The starting design was a 117-residue nanobody, modelled against elongation factor 1-beta from a Thermoplasmata archaeon. It sat across several target strands and their neighbouring loops, making contact through its three CDR loops and part of its framework.

Target: MGEVVALIRVMPKDILDEAGMEKLKSRIEGRIKEPARLERMEVKDIAFGIKAINVTVVVPDAAGGADLVAESLSKIDEVESAEVVDVGRL

Starting nanobody: EVQLVESGGGLVQTGGSLRLSCTASGSDLSDYIVGWYRQVPGTQYELVAGIFPDGRLRYEDSVKGRFTISRDNAKNTLYLQMNSLKPEDTGMYYCAGFNIRTVYLSWGQGTQVTVSS

Predicted starting complex, target first:
Amino acid sequence: MGEVVALIRVMPKDILDEAGMEKLKSRIEGRIKEPARLERMEVKDIAFGIKAINVTVVVPDAAGGADLVAESLSKIDEVESAEVVDVGRL
Amino acid sequence: EVQLVESGGGLVQTGGSLRLSCTASGSDLSDYIVGWYRQVPGTQYELVAGIFPDGRLRYEDSVKGRFTISRDNAKNTLYLQMNSLKPEDTGMYYCAGFNIRTVYLSWGQGTQVTVSS
């Protein structure tokens, strides 16, 4: 069964402090459900105190799997965008 | 795409003042977070000051009370007034603009500020 690893960049709407970042990570975790699995979250400094979360997920190699995860993450209230920025087969 | 051009750098004695300007072309800056970074070669870029679209200001602690950032949206221009300059303010100063909605960051070419003892 083929799987795809995807990197999703989650941009907040504004600066988040450490507590806000931890809350956002928790909400991201809660949005990733089987058959997707969360592999990694990494906070990245972008500019002017804005930080993104790079979210690595593994999804089945089926139509639109990574895009569906990104769309779900984009629905989080404090998220400006969630975009798949890289994909690879396993 | 926005192009940013800085000016106003130079050599100044400790205690002196400089005013940096940054003019944007290609896009207006009203939706951007805009500001200034500085770097001594071989070091990381340091945020100096920024203005958010809603008007919030941010300053690095070491420049608070000495530097003032402002913008003129009609002229698509950003300013940094630097007073009471110290040798540790020496560096290359870059204007930067970030559009959080499109995740687009643009930098100017930089203007040198040198503060002598």

Numbering runs sequentially along each chain, not by an antibody scheme. The target's Phe48 lay among the binder's Ile33, Tyr37, Leu47, Ala96 and Phe98. CDR2 faced the target's Asp14 and Ile15, while CDR3 reached its Arg9, Met11, Lys13, Glu80 and the stretch from Ile46 to Ile50.

All structures and binding effects here are model predictions, not experimental findings. Each mutant was built on, and compared with, the best design so far, called the template.

## Mutant 1: Phe52Tyr and Pro53Arg

These mutations came together in CDR2, where Phe52 rested against the target's Ile15 and Pro53 made no lasting contact. After both, the binder was predicted to hold the target more tightly, and it became the template.

Tyr52 touched the target's Asp14, Ile15, Phe48 and Ile50 and hydrogen-bonded to the Phe48 backbone. Arg53 formed a salt bridge with the target's Glu80 and hydrogen bonds with its Lys13 backbone and Asp14. The new polar links probably outweighed the binder's Asp54 now lying near the like-charged Asp14, though neither mutation can be credited alone.

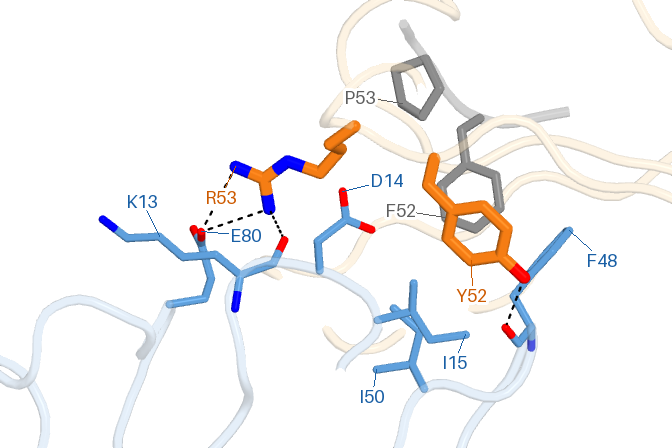
Phe52Tyr and Pro53Arg, with old side chains in gray, new ones in orange, and target residues including Asp14, Phe48 and Glu80 in blue. Each close-up shows one of several predicted models, with close polar atoms joined by dashes; the text goes by what most predictions agree on, which may be fewer bonds.

## Mutant 2: Asp54Asn and Phe98Glu

Asp54 in CDR2 hydrogen-bonded through its backbone to the target's Asp14, despite their shared charge. Phe98 in CDR3 lay against the target's Met11, Ile46, Ala47, Phe48 and Ile50. Here the pair of mutations sharply lowered predicted binding.

The model found no reliable placement for the binder. Burying a charged glutamate among greasy side chains is the likelier cause, but the two effects were not separated.

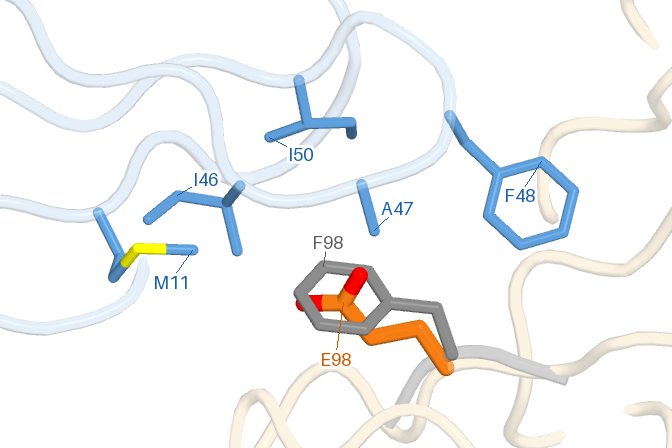
Phe98Glu laid onto the template's pose, beside the target's Met11, Ile46, Phe48 and Ile50.

## Mutant 3: Leu105Ile

Leu105 in CDR3 touched the target's Ala47 and Phe48. Judged against the template, Leu105Ile conferred little change in predicted binding and was not kept.

Isoleucine stayed against Phe48 but left Ala47. A similarly sized hydrophobic side chain apparently served about as well.

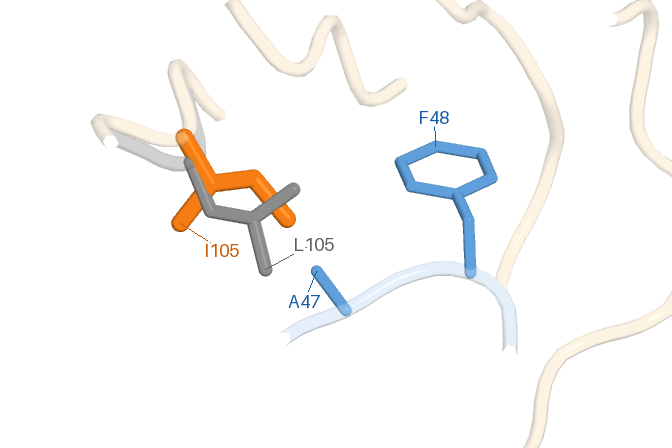
Leu105Ile beside the target's Ala47 and Phe48.

## Mutant 4: Gly35Met

Gly35 in CDR1 only grazed the target's Phe48. The modelled complex bearing Gly35Met was likely far looser than the template's.

No dependable binding arrangement emerged. Glycine has no side chain, so methionine probably filled space that the target's ring needed.

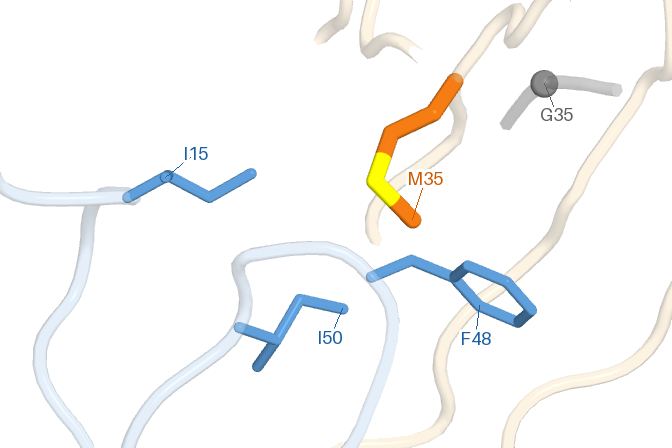
Gly35Met with the target's Ile15, Phe48 and Ile50.

## Mutant 5: Val103Ala

Val103 in CDR3 leaned on the target's Arg9 and Met11. With Val103Ala in place, the binder appeared in the model to outbind the template, and so replaced it.

Alanine kept both contacts while its neighbours gained hydrogen bonds: Arg101 to the target's Glu80 and Ser81, and Thr102 to its Arg9. The binder's Tyr52 and Ile100 gave up some packing. The smaller side chain may have let CDR3 settle close enough for these bonds to form.

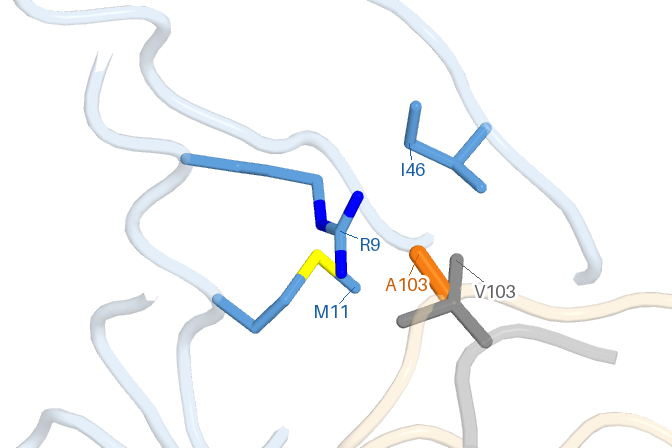
Val103Ala beside the target's Arg9, Met11 and Ile46.

## Mutant 6: Phe98Tyr

This mutation added a hydroxyl to the CDR3 ring lying among the target's Met11, Ile46, Ala47, Phe48 and Ile50. The model suggested that Phe98Tyr left affinity much lower than before.

Tyrosine lost touch with Met11 and Ile50. Elsewhere, the binder's Arg56 lost its salt bridge to the target's Asp14, and Arg101 its bond to the Glu80 backbone. The hydrophobic patch seemed unable to accommodate an added polar tip.

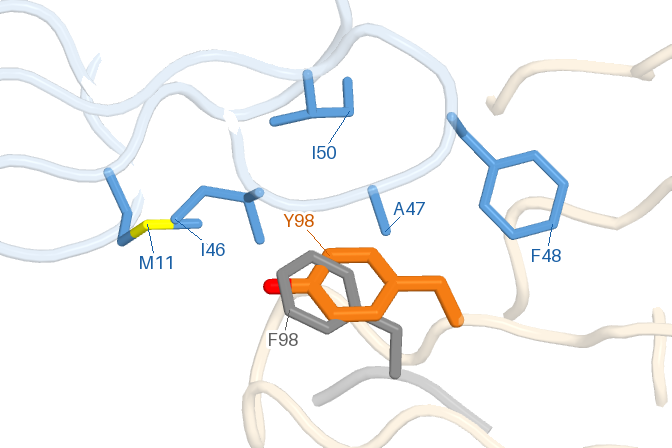
Phe98Tyr among the target's Met11, Ile46, Ala47, Phe48 and Ile50.

## Mutant 7: Arg56Ala

Arg56 in CDR2 formed a salt bridge with the target's Asp14. After Arg56Ala, the binder was predicted to hold on about as tightly as the template, which stayed unchanged.

Alanine made no persistent contact, so the bridge evidently contributed little. Surface charge pairs often do, because water competes for both partners.

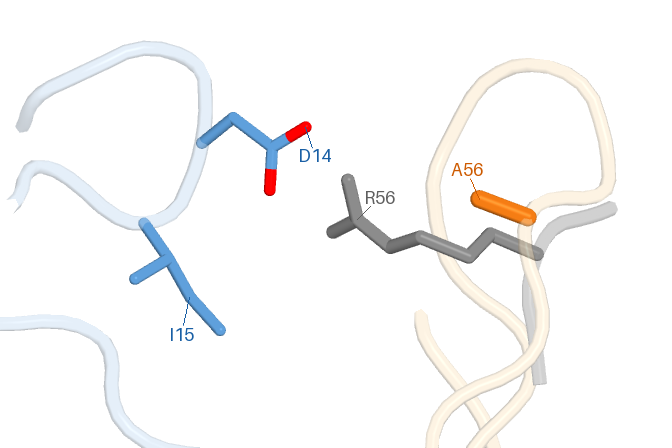
Arg56Ala near the target's Asp14 and Ile15.

## Mutant 8: Arg101Trp

Arg101 in CDR3 lay along the target's Glu80, paired with its charge and hydrogen-bonded to its backbone. The arginine's own backbone bonded to the target's Ser81. Here Arg101Trp lowered predicted binding drastically.

The binder could no longer be positioned with confidence. A rigid, neutral ring was probably a poor substitute for a flexible, positive chain at this acidic spot.

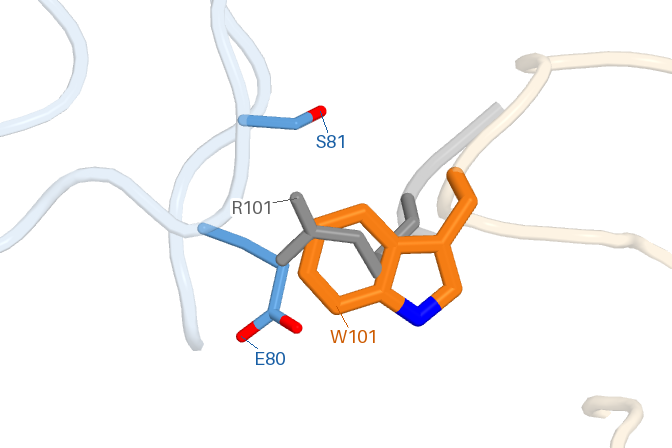
Arg101Trp beside the target's Glu80 and Ser81.

## Mutant 9: Gly50Met and Phe98Leu

The binder's Gly50, in CDR2, just brushed the target's Phe48, while its Phe98 covered the hydrophobic patch from Met11 to Ile50. Judged against the template, the two mutations conferred diminished binding in the model.

Met50 pressed against the target's Phe48, and Leu98 touched its Ile46, Phe48 and Ile50. Meanwhile Tyr52 lost its hold on Phe48, and Arg53 its bond to the target's Lys13. Methionine may have crowded CDR2, but this mutant alone could not assign the blame.

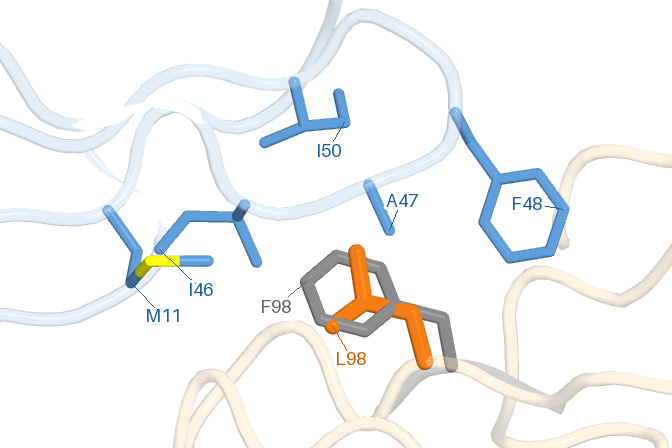
Phe98Leu with the target's Met11, Ile46, Ala47, Phe48 and Ile50.

## Mutant 10: Arg58Ile

Arg58 in CDR2 touched the target's Ile15 and hydrogen-bonded to its Phe48 backbone. The modelled complex bearing Arg58Ile was likely no different in strength, and the template stood.

Isoleucine found no regular partner, and the binder's Tyr52 and Leu105 stopped packing against Phe48. The contacts do not explain why these losses cost so little.

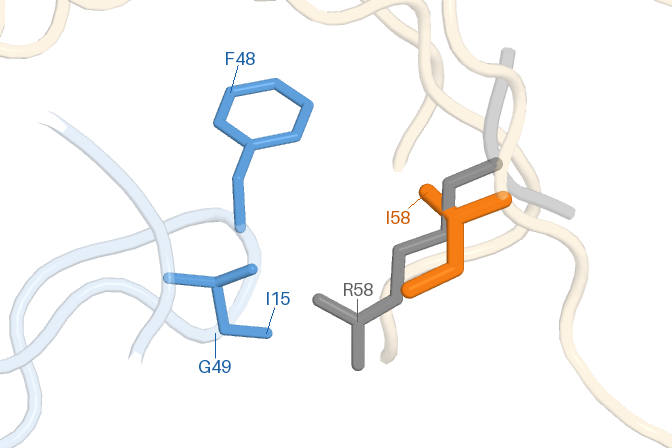
Arg58Ile near the target's Ile15, Phe48 and Gly49.

## Mutant 11: Ile100Phe

Ile100 in CDR3 nestled against the target's Lys13, Ile50 and Glu80. With Ile100Phe in place, the binder appeared to underperform the template badly in the prediction.

Phenylalanine reached the same residues, but the binder's Phe98 lost the target's Ala47 and Ile50, and Arg101 lost its bond to the Glu80 backbone. The larger ring probably pushed its neighbours out of position.

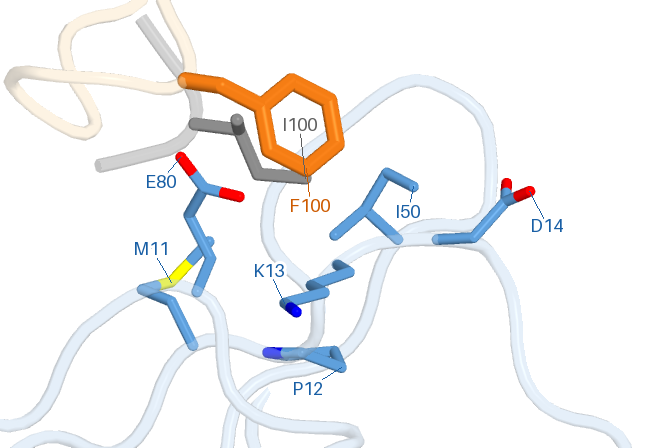
Ile100Phe with target residues including Lys13, Ile50 and Glu80.

## Mutant 12: Leu105His

Leu105 still rested on the target's Ala47 and Phe48. The model suggested that Leu105His left affinity far lower than before.

Histidine only skimmed the target's Ile46 and Ala47. The binder's Ala96 came away from Phe48, and its Phe98 from the target's Met11 and Ile50. Since isoleucine had been tolerated, this position seemed to need an aliphatic side chain rather than a polar ring.

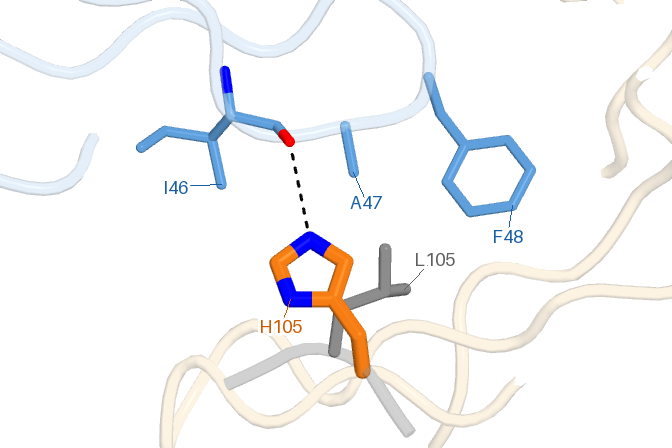
Leu105His beside the target's Ile46, Ala47 and Phe48.

## Mutant 13: Arg101Lys

This mutation kept the positive charge at the position where arginine engaged the target's Glu80 and Ser81. After Arg101Lys, the binder was predicted to hold on more loosely than the template.

Lysine still touched Glu80 and kept the backbone bond to Ser81, but made neither the salt bridge nor the bond to the Glu80 backbone. Arginine's longer, forked tip may have mattered in this template.

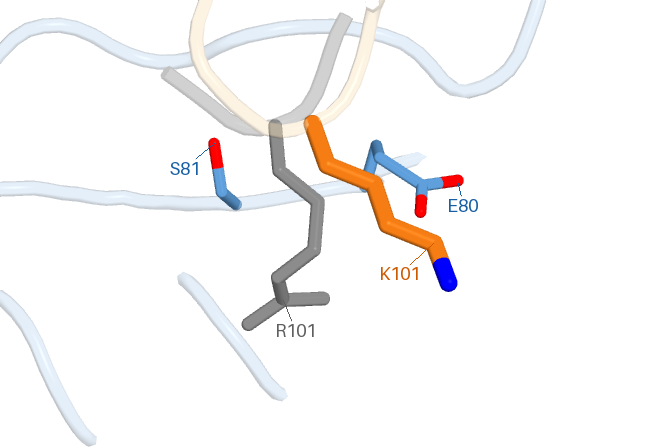
Arg101Lys beside the target's Glu80 and Ser81.

## Mutant 14: Phe98Leu

This time the ring facing the target's Met11, Ile46, Ala47, Phe48 and Ile50 was replaced by leucine with no accompanying mutation. Here Phe98Leu raised predicted binding, and the mutant became the template.

Leucine kept those partners except Met11. The binder's Ala103 gained contact with the target's Ile46, while Leu105 left Phe48. A smaller, still nonpolar side chain probably fitted the patch more comfortably. The result also pointed to Gly50Met as the liability in mutant 9.

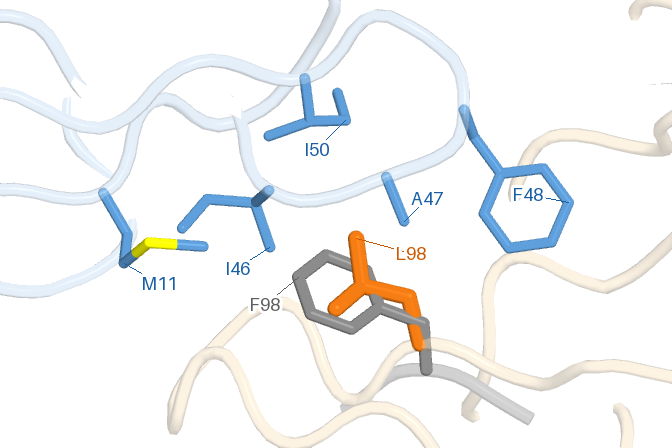
Phe98Leu among the target's Met11, Ile46, Ala47, Phe48 and Ile50.

## Mutant 15: Leu98Gln

The new Leu98 sat against the target's Ile46, Ala47, Phe48 and Ile50. Judged against the template, Leu98Gln conferred greatly diminished predicted binding.

The model could not settle on a trustworthy complex. Glutamine is close to leucine in size, so its polar amide was the likely problem, consistent with the glutamate and tyrosine mutants.

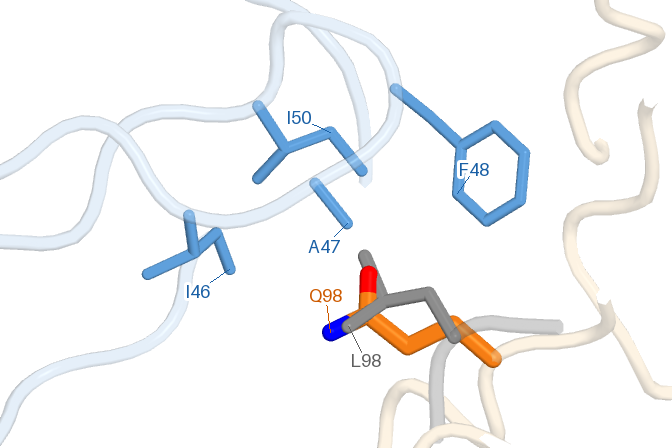
Leu98Gln with the target's Ile46, Ala47, Phe48 and Ile50.

## Mutant 16: Arg101Lys with Leu98 present

Arg101 retained its links to the target's Glu80 and Ser81 in the Leu98 template. The modelled complex bearing Arg101Lys was likely about as tight as the template's, and the mutation was not kept.

Lysine lost the same salt bridge and hydrogen bond as in mutant 13, so the contacts do not explain the different outcome. Arginine's advantage apparently depended on the rest of the binder.

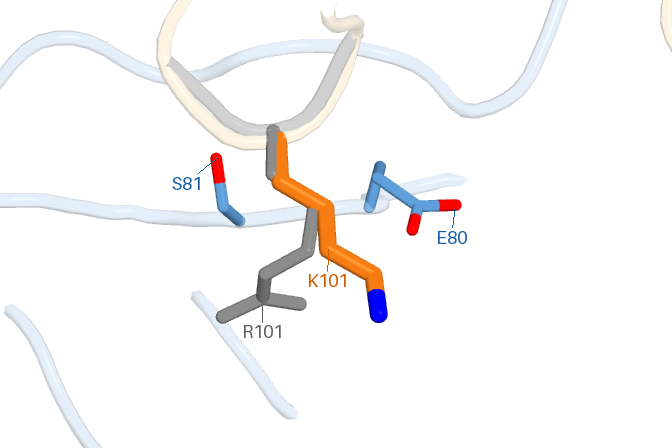
Arg101Lys with the target's Glu80 and Ser81.

## What this target wants

The best design overall was mutant 14, carrying Phe52Tyr, Pro53Arg, Phe98Leu and Val103Ala. It had a confidently modelled interface and was predicted to bind far better than the start.

Final nanobody: EVQLVESGGGLVQTGGSLRLSCTASGSDLSDYIVGWYRQVPGTQYELVAGIYRDGRLRYEDSVKGRFTISRDNAKNTLYLQMNSLKPEDTGMYYCAGLNIRTAYLSWGQGTQVTVSS

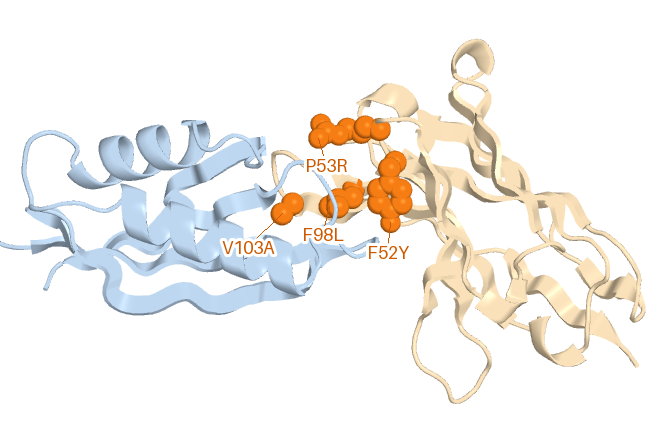
The whole final complex, with the target in pale blue, the binder in pale orange and the side chains changed from the start as orange spheres.

The predictions favor a roomy, hydrophobic seat for the target's Phe48 and its neighbours Ile46, Ala47 and Ile50. The binder's Ile33, Tyr37, Leu47 and Ala96 lined that seat, though they were never varied. Binder position 98 did best with leucine, 105 accepted leucine or isoleucine, 100 preferred isoleucine to phenylalanine, and 35 and 50 were better left as glycine.

Around that core, the predictions favor the binder's Tyr52 and Arg53 as a pair, a small alanine at 103, and a flexible, positive side chain at 101 facing the target's Glu80, with arginine safer than lysine. Its Arg56 and Arg58 each appeared dispensable. The changes to avoid were polar groups at 98 or 105, large rings at 100 or 101, and bulk in the glycine spaces beside the target's Phe48.